# An antibody Fv against an RNA polymerase alpha subunit domain

The target is an RNA polymerase alpha subunit C-terminal domain-containing protein from Bradyrhizobium.

Target sequence: MHVSSGFAQTIELPELSEDADLRILDLEIEKLEKSDTYPYGLTRNKLDKLREAGFATIGQLADATDAELLRIDTIGTKSLNRIKDVVYQAIWM

Starting heavy and light chains, each numbered sequentially: VH: QVQLVQSGAEVKKPGSSVKVSCKASGGTFTYDSFIWVRQAPGQGLEWMGRIWLNNGAANYAQKFQGRVTITADKSTTTAYMELSSLRSEDTAVYYCARAYGVITPSGNIDWGQGTLVTVSS VL: DIQMTQSPSTLSASVGDRVTITCRASQSIRKRLAWYQQKPGKAPKLLIYKASSLQSGVPSRFSGSGSGTEFTLTISSLQPDDFATYYCQQSLSEVMTFGQGTKLEIK

This is the structural model for those sequences.
Amino acid sequence: MHVSSGFAQTIELPELSEDADLRILDLEIEKLEKSDTYPYGLTRNKLDKLREAGFATIGQLADATDAELLRIDTIGTKSLNRIKDVVYQAIWM
Amino acid sequence: QVQLVQSGAEVKKPGSSVKVSCKASGGTFTYDSFIWVRQAPGQGLEWMGRIWLNNGAANYAQKFQGRVTITADKSTTTAYMELSSLRSEDTAVYYCARAYGVITPSGNIDWGQGTLVTVSS
Amino acid sequence: DIQMTQSPSTLSASVGDRVTITCRASQSIRKRLAWYQQKPGKAPKLLIYKASSLQSGVPSRFSGSGSGTEFTLTISSLQPDDFATYYCQQSLSEVMTFGQGTKLEIK
């Protein structure tokens, strides 16, 4: 994960490689839902927006471009970065 | 079953404009988009631009920036492509396509039948 | 705009042959590559998306591979219906450029 200075800048996720955990990539995006045991997760509302836009799996979300995510109503730079942070933790950590 | 029907063939003079329509017969989805592609006689496919139906945002290939305008009417599910300052090199079949969702392509794409635009003196 | 270059421009082959068409991108497009088939007078038909995903209804003799800047479309055993022009297209950027095409002709 690469984070530049300033909170207006977007985060870049690492490219998915052969080393990526293939099982996690097939999991539903709803596995990223915020809960008491996963307080860093995504809200239900945000997950619903992602689902409506065609994102079904964590792998699809990890592969998304900034342009694809920013196209979704109500998803701006702050939400984009939060989504990437959660995905990064799920896959690379 | 979704069908895309384009407006009929046109013959235009250099320097004029053309506006081609593309009407979808099915319902709409939140993240529908319409894509315009052209093909000159004996040549390959050339991507021109795309419009998103939900907010009217459009993107254009650099070659056409400034000459092409893509618009849509959400109430009739119709996209339009207008190309201005026509030259003989703009003679081509113009295709529209409809894609679904923000991930492109996701495996769901429908194509119109094509519209021949001939530009001649 | 990202440039896409196909090779060869024309390919002659016989029914039953295995053929491979190559597409190169001017920069990494990850796996954001589609393959289209087009016959004269017809709209393009999607064959492969995301470099290797086979579109519904497309025969399994078609396959795609590659990532980054180099991609291939393979037809394992040519059928008469496969003589057409093939195009790659990148979809990483908002401007989704096509390759110049590969015409597959009967030998």

All structures and binding effects described here are computed, not measured.

## Step 1

Heavy V102A shortens a side chain lying against target A53, F55, E68 and R71, while heavy T104N replaces one that grazes E68. The predicted effect on binding is favorable, and both edits are kept. The backbones of heavy A102 and N104 hydrogen-bond to target R71 and E68, respectively, although heavy Y31 loses its bond to target D73. The smaller alanine may let the loop settle differently.

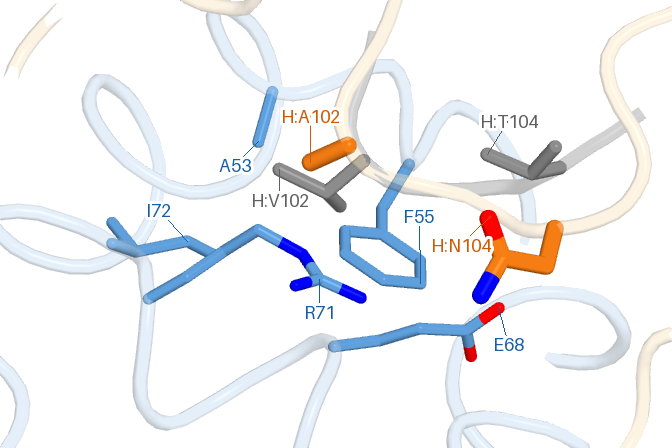
Heavy V102A and T104N near target A53, E68 and R71, with old side chains gray, new ones orange and target residues blue. Throughout, dashed lines are the polar contacts of just the one model drawn; the text counts only contacts that most of the models share.

## Step 2

Heavy Y31R, light S28K and light R32T come together. Heavy Y31 rests on target E52, A53, R71 and I72, light S28 has no steady contact, and light R32 forms salt bridges with target D63 and E68. According to the prediction, the variant binds far worse than the best design so far. No reliable pose emerges, perhaps because aromatic packing and charge pairing disappear together.

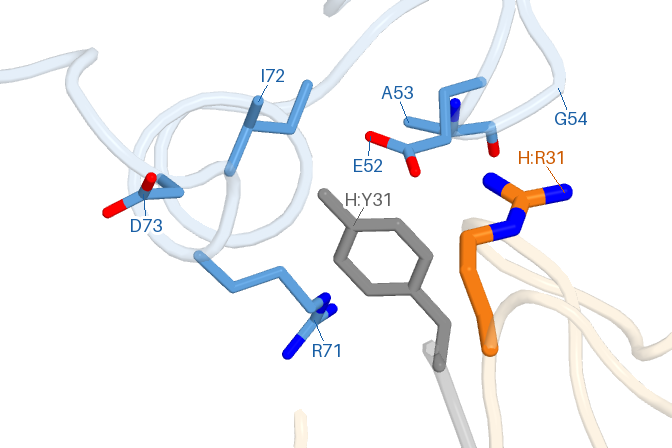
Heavy Y31R, overlaid on the earlier pose, near target E52, A53 and I72.

## Step 3

Light R30V removes an arginine that pairs with target D63 and hydrogen-bonds to its backbone, and light K31R alters a residue without steady contact. In silico, the pair should lower affinity sharply. Neither new residue engages the target. Valine offers no charge or side-chain hydrogen bond, which probably explains the loss.

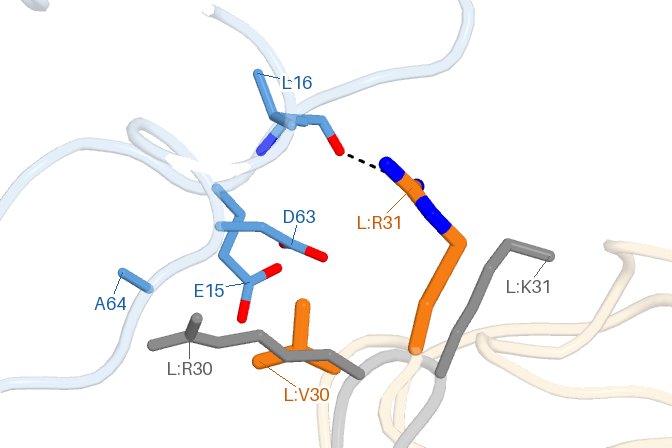
Light R30V and K31R near target E15 and D63.

## Step 4

Heavy A102V restores valine where alanine touches target A53 and R71, and light K31R again changes a noncontacting lysine. This sequence is predicted to bind about as tightly as the best design so far, and is not kept. Valine adds contact with target F55, E68 and I72 but lacks the backbone bond to R71, possibly an even trade. Light K31R appears tolerated, pointing to R30V as the cause in step 3.

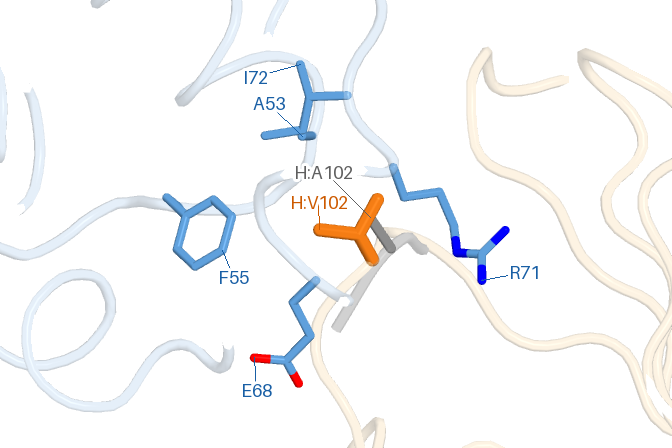
Heavy A102V among target A53, F55, E68 and R71.

## Step 5

The edits are heavy Y31H, I103W and N104R. The tyrosine covers the patch around target A53 and I72, the isoleucine touches G54, F55 and E68, and the asparagine's backbone bonds to E68. The computed effect on binding is strongly unfavorable. There is no dependable pose to interpret, though two bulkier neighbors may crowd the third heavy loop.

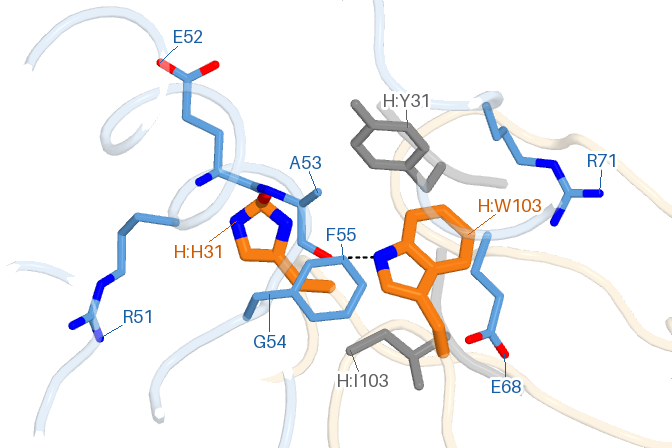
Heavy I103W and Y31H near target E52, A53, F55 and E68.

## Step 6

Heavy A99L, heavy P105Q and light K31R all change residues without steady target contact. The prediction has this variant binding better, and it becomes the best design so far. The new side chains also stay clear of the target. However, heavy N104 now nestles against target E68 and hydrogen-bonds to R71, and heavy Y31 regains its bond to the D73 backbone. An indirect change in loop shape is plausible, but no single edit can be credited.

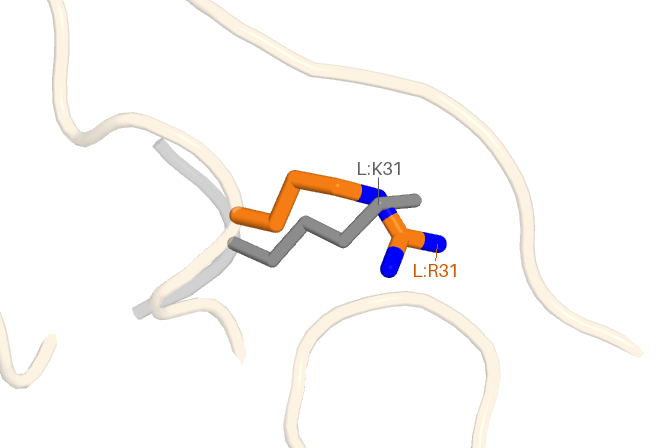
Light K31R, with no target residue close enough to be drawn.

## Step 7

Heavy Y31F removes the hydroxyl from a residue bonded to the target D73 backbone. Heavy N104D puts a charge where asparagine contacts target E68 and R71. In the model, affinity should fall steeply. Phenylalanine keeps the packing but loses the hydrogen bond. Aspartate forms a salt bridge with target R71 yet also sits beside the negative E68, so repulsion may outweigh the gain.

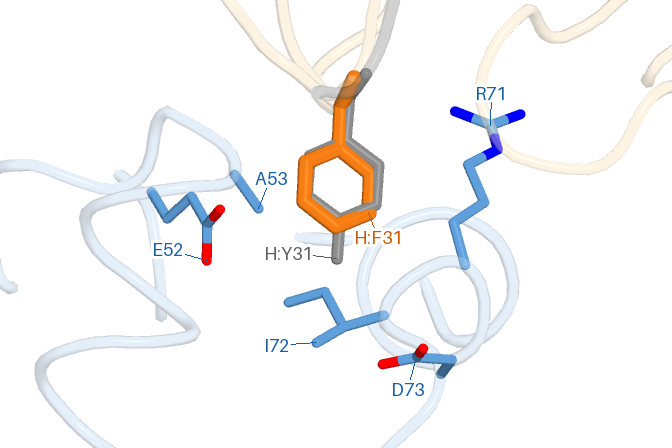
Heavy Y31F near target E52, A53, I72 and D73.

## Step 8

Heavy T30H replaces a hydrogen-bonding partner of target E52, while light S28R and L92M replace residues that brush target E15 and T65, respectively. The sequence is expected to bind with roughly unchanged tightness and is set aside. Histidine switches to target D73, arginine pairs with E15, and methionine lies against T65. These contacts may be too peripheral to add much.

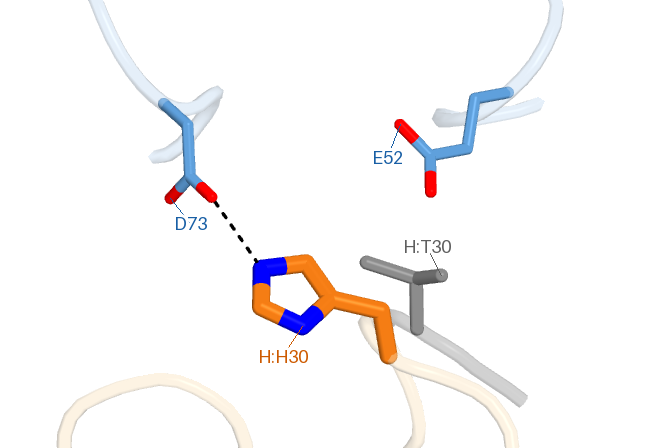
Heavy T30H near target E52 and D73.

## Step 9

Heavy Y31L, heavy I103A and light L92S shrink residues that touch the target's A53 and I72 patch, F55 and, faintly, T65, respectively. The predicted effect is a large loss of binding. The pose shifts, the bond to target D73 disappears, and heavy T30 and A102 lose their bonds to target E52 and R71. The smaller side chains probably position the antibody less firmly.

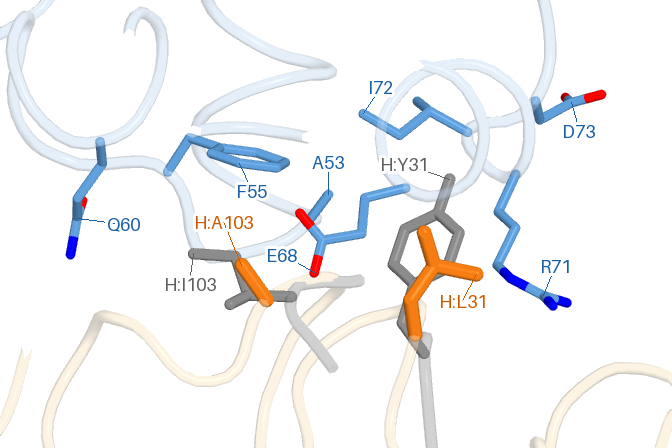
Heavy Y31L and I103A near target A53, F55 and I72.

## Step 10

Heavy I103G removes the side chain resting on target F55, and heavy N104E replaces the asparagine spanning target E68 and R71. By the prediction, the variant binds worse than the best design so far. Both new residues only skim the target, and heavy A102 loses its bond to R71. Lost hydrophobic contact and an acid near target D63 and E68 could each contribute.

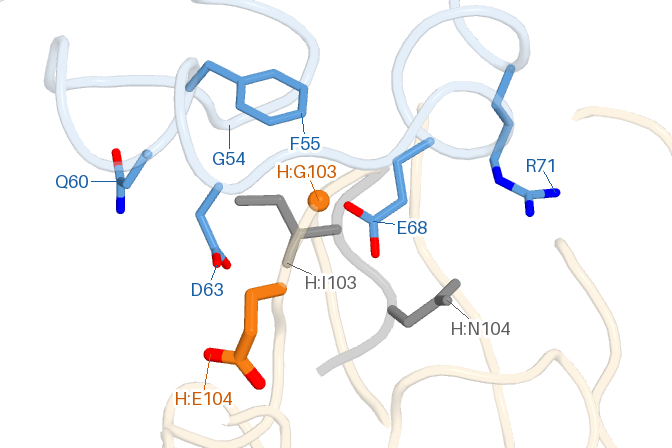
Heavy I103G and N104E near target F55, D63, E68 and R71.

## Step 11

Heavy I103A trims the partner of target F55, light S28N alters a faint contact with target E15, and light E94W replaces a glutamate salt-bridged to target R71. In silico, these edits should greatly reduce affinity. Alanine still reaches F55, and tryptophan spreads over target A67, E68 and R71. The salt bridge is gone, however, as is heavy A102's hold on R71, suggesting that bulk poorly replaces charge pairing here.

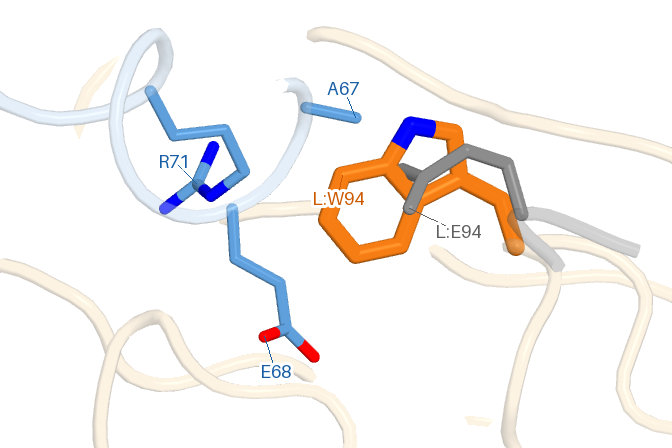
Light E94W beside target A67, E68 and R71.

## Step 12

Heavy I103F enlarges the residue on target F55, and light S28D puts an acid where serine brushes target E15. This sequence is modelled as binding more loosely. The ring touches target G54, F55 and E68, but heavy N104 stops packing against E68, and the aspartate makes no steady contact. The ring may disturb its neighbor, or target E15 may repel the acid.

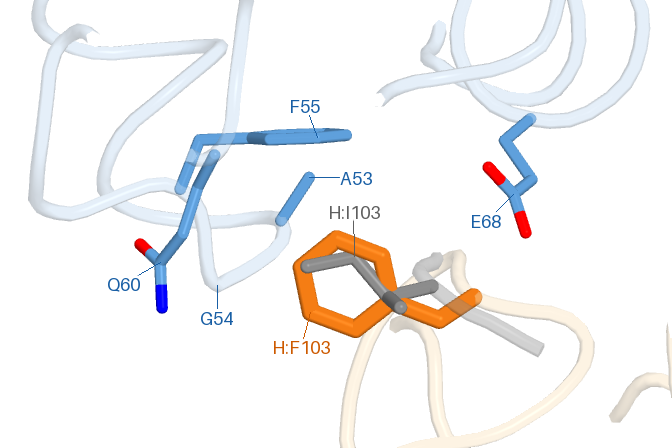
Heavy I103F near target G54, F55 and E68.

## Step 13

Heavy Y31V, light S28G and light R32H replace the partners of target D73, of E15, and of D63 and E68, respectively. The computed effect on binding is very unfavorable. No trustworthy pose is found. Histidine is shorter than arginine and mostly neutral, and valine lacks tyrosine's ring and hydroxyl, so either could be responsible.

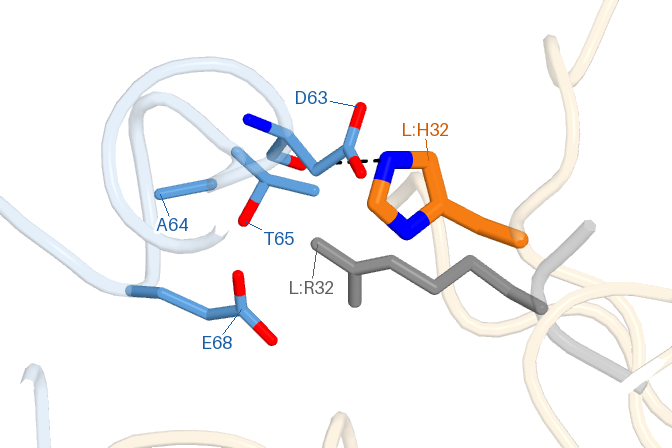
Light R32H near target D63 and E68.

## Step 14

Heavy R50K changes an arginine close to the like-charged target R71, and light L92R changes a leucine grazing target T65. According to the model, the variant binds much worse. Lysine makes no steady contact, and the new arginine lies on T65. Light R30 abandons target D63 for L13 and E15, perhaps displaced by the added positive charge. This echoes the lost salt bridge of step 3.

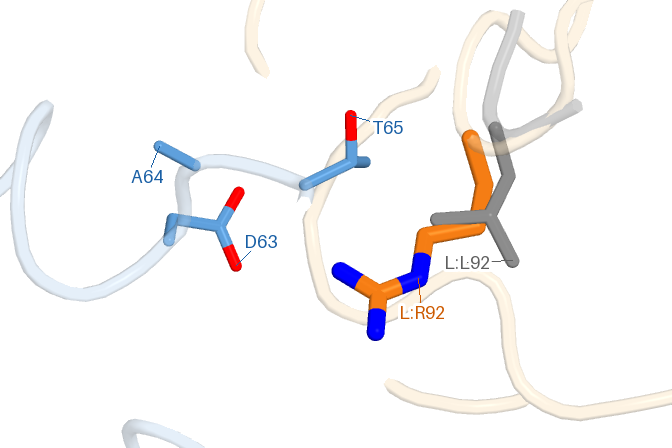
Light L92R near target D63, A64 and T65.

## Step 15

Heavy A102I enlarges a residue bonded to target A53 and R71, heavy I103G strips the partner of target F55, and light M96S alters a noncontacting residue. Computationally, the combination should lower affinity. The new isoleucine and heavy Q105 both reach F55, but heavy N104 loses its bonds to target E68 and R71. The new packing apparently does not compensate.

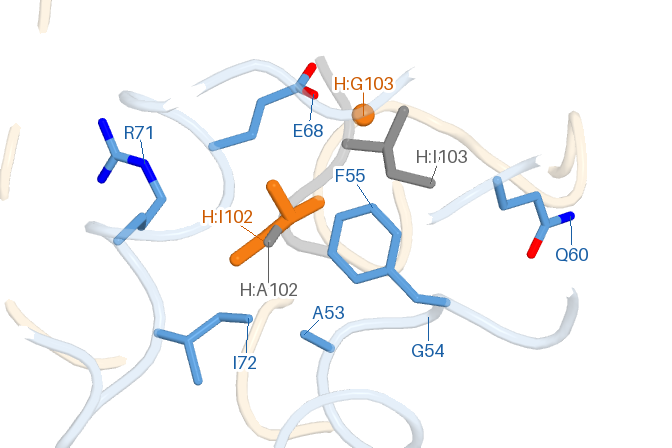
Heavy A102I and I103G near target A53, F55, E68 and R71.

## Step 16

Heavy Y31F, light R32K and light E94W change the partners of target D73, of D63 and E68, and of R71, respectively. This sequence is predicted to bind far more loosely. No convincing pose results. Although lysine preserves the charge, several polar contacts are probably weakened at once.

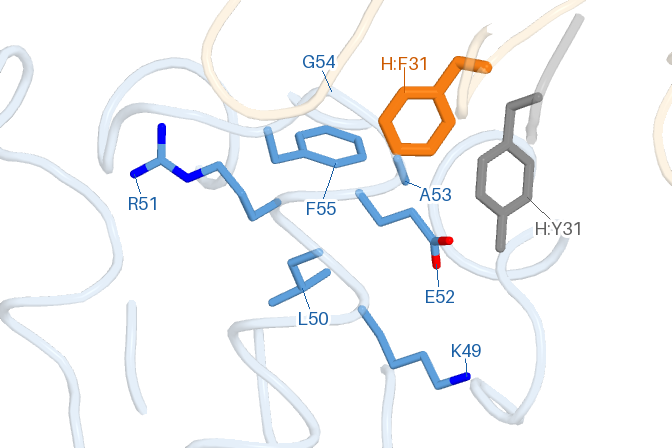
Heavy Y31F, overlaid on the earlier pose, near target E52, A53 and F55.

## The resulting design

The best design overall comes from step 6 and carries heavy A99L, V102A, T104N and P105Q with light K31R. It is predicted to bind far better than the start, through a confidently modelled interface.

Final sequences: VH: QVQLVQSGAEVKKPGSSVKVSCKASGGTFTYDSFIWVRQAPGQGLEWMGRIWLNNGAANYAQKFQGRVTITADKSTTTAYMELSSLRSEDTAVYYCARLYGAINQSGNIDWGQGTLVTVSS VL: DIQMTQSPSTLSASVGDRVTITCRASQSIRRRLAWYQQKPGKAPKLLIYKASSLQSGVPSRFSGSGSGTEFTLTISSLQPDDFATYYCQQSLSEVMTFGQGTKLEIK

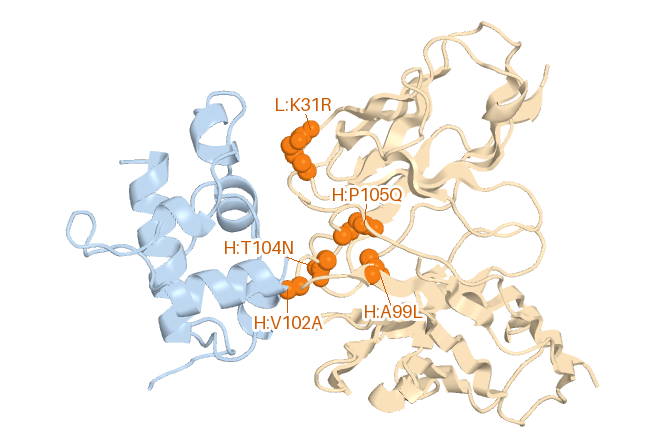
The final complex, with the target pale blue, the binder pale orange and side chains that differ from the start as orange spheres.

## What the target wants

The predictions favor arginines at light 30 and 32 facing target D63 and E68, and glutamate at light 94 opposite target R71, on which heavy W52 also rests. They favor tyrosine at heavy 31, covering target E52, A53 and I72 while bonding to the D73 backbone. In the third heavy loop, they favor alanine or valine at 102, isoleucine at 103 against target F55, and neutral asparagine at 104 between target E68 and R71.

Variants that replace these residues with other types, including those with a charge at heavy 104 or glycine, alanine or an aromatic ring at heavy 103, all have weaker predicted binding. So does the one that draws light R30 away from target D63. Because the edits come in groups, these preferences are inferences, but they argue against trading the central salt bridges and hydrogen bonds for extra packing.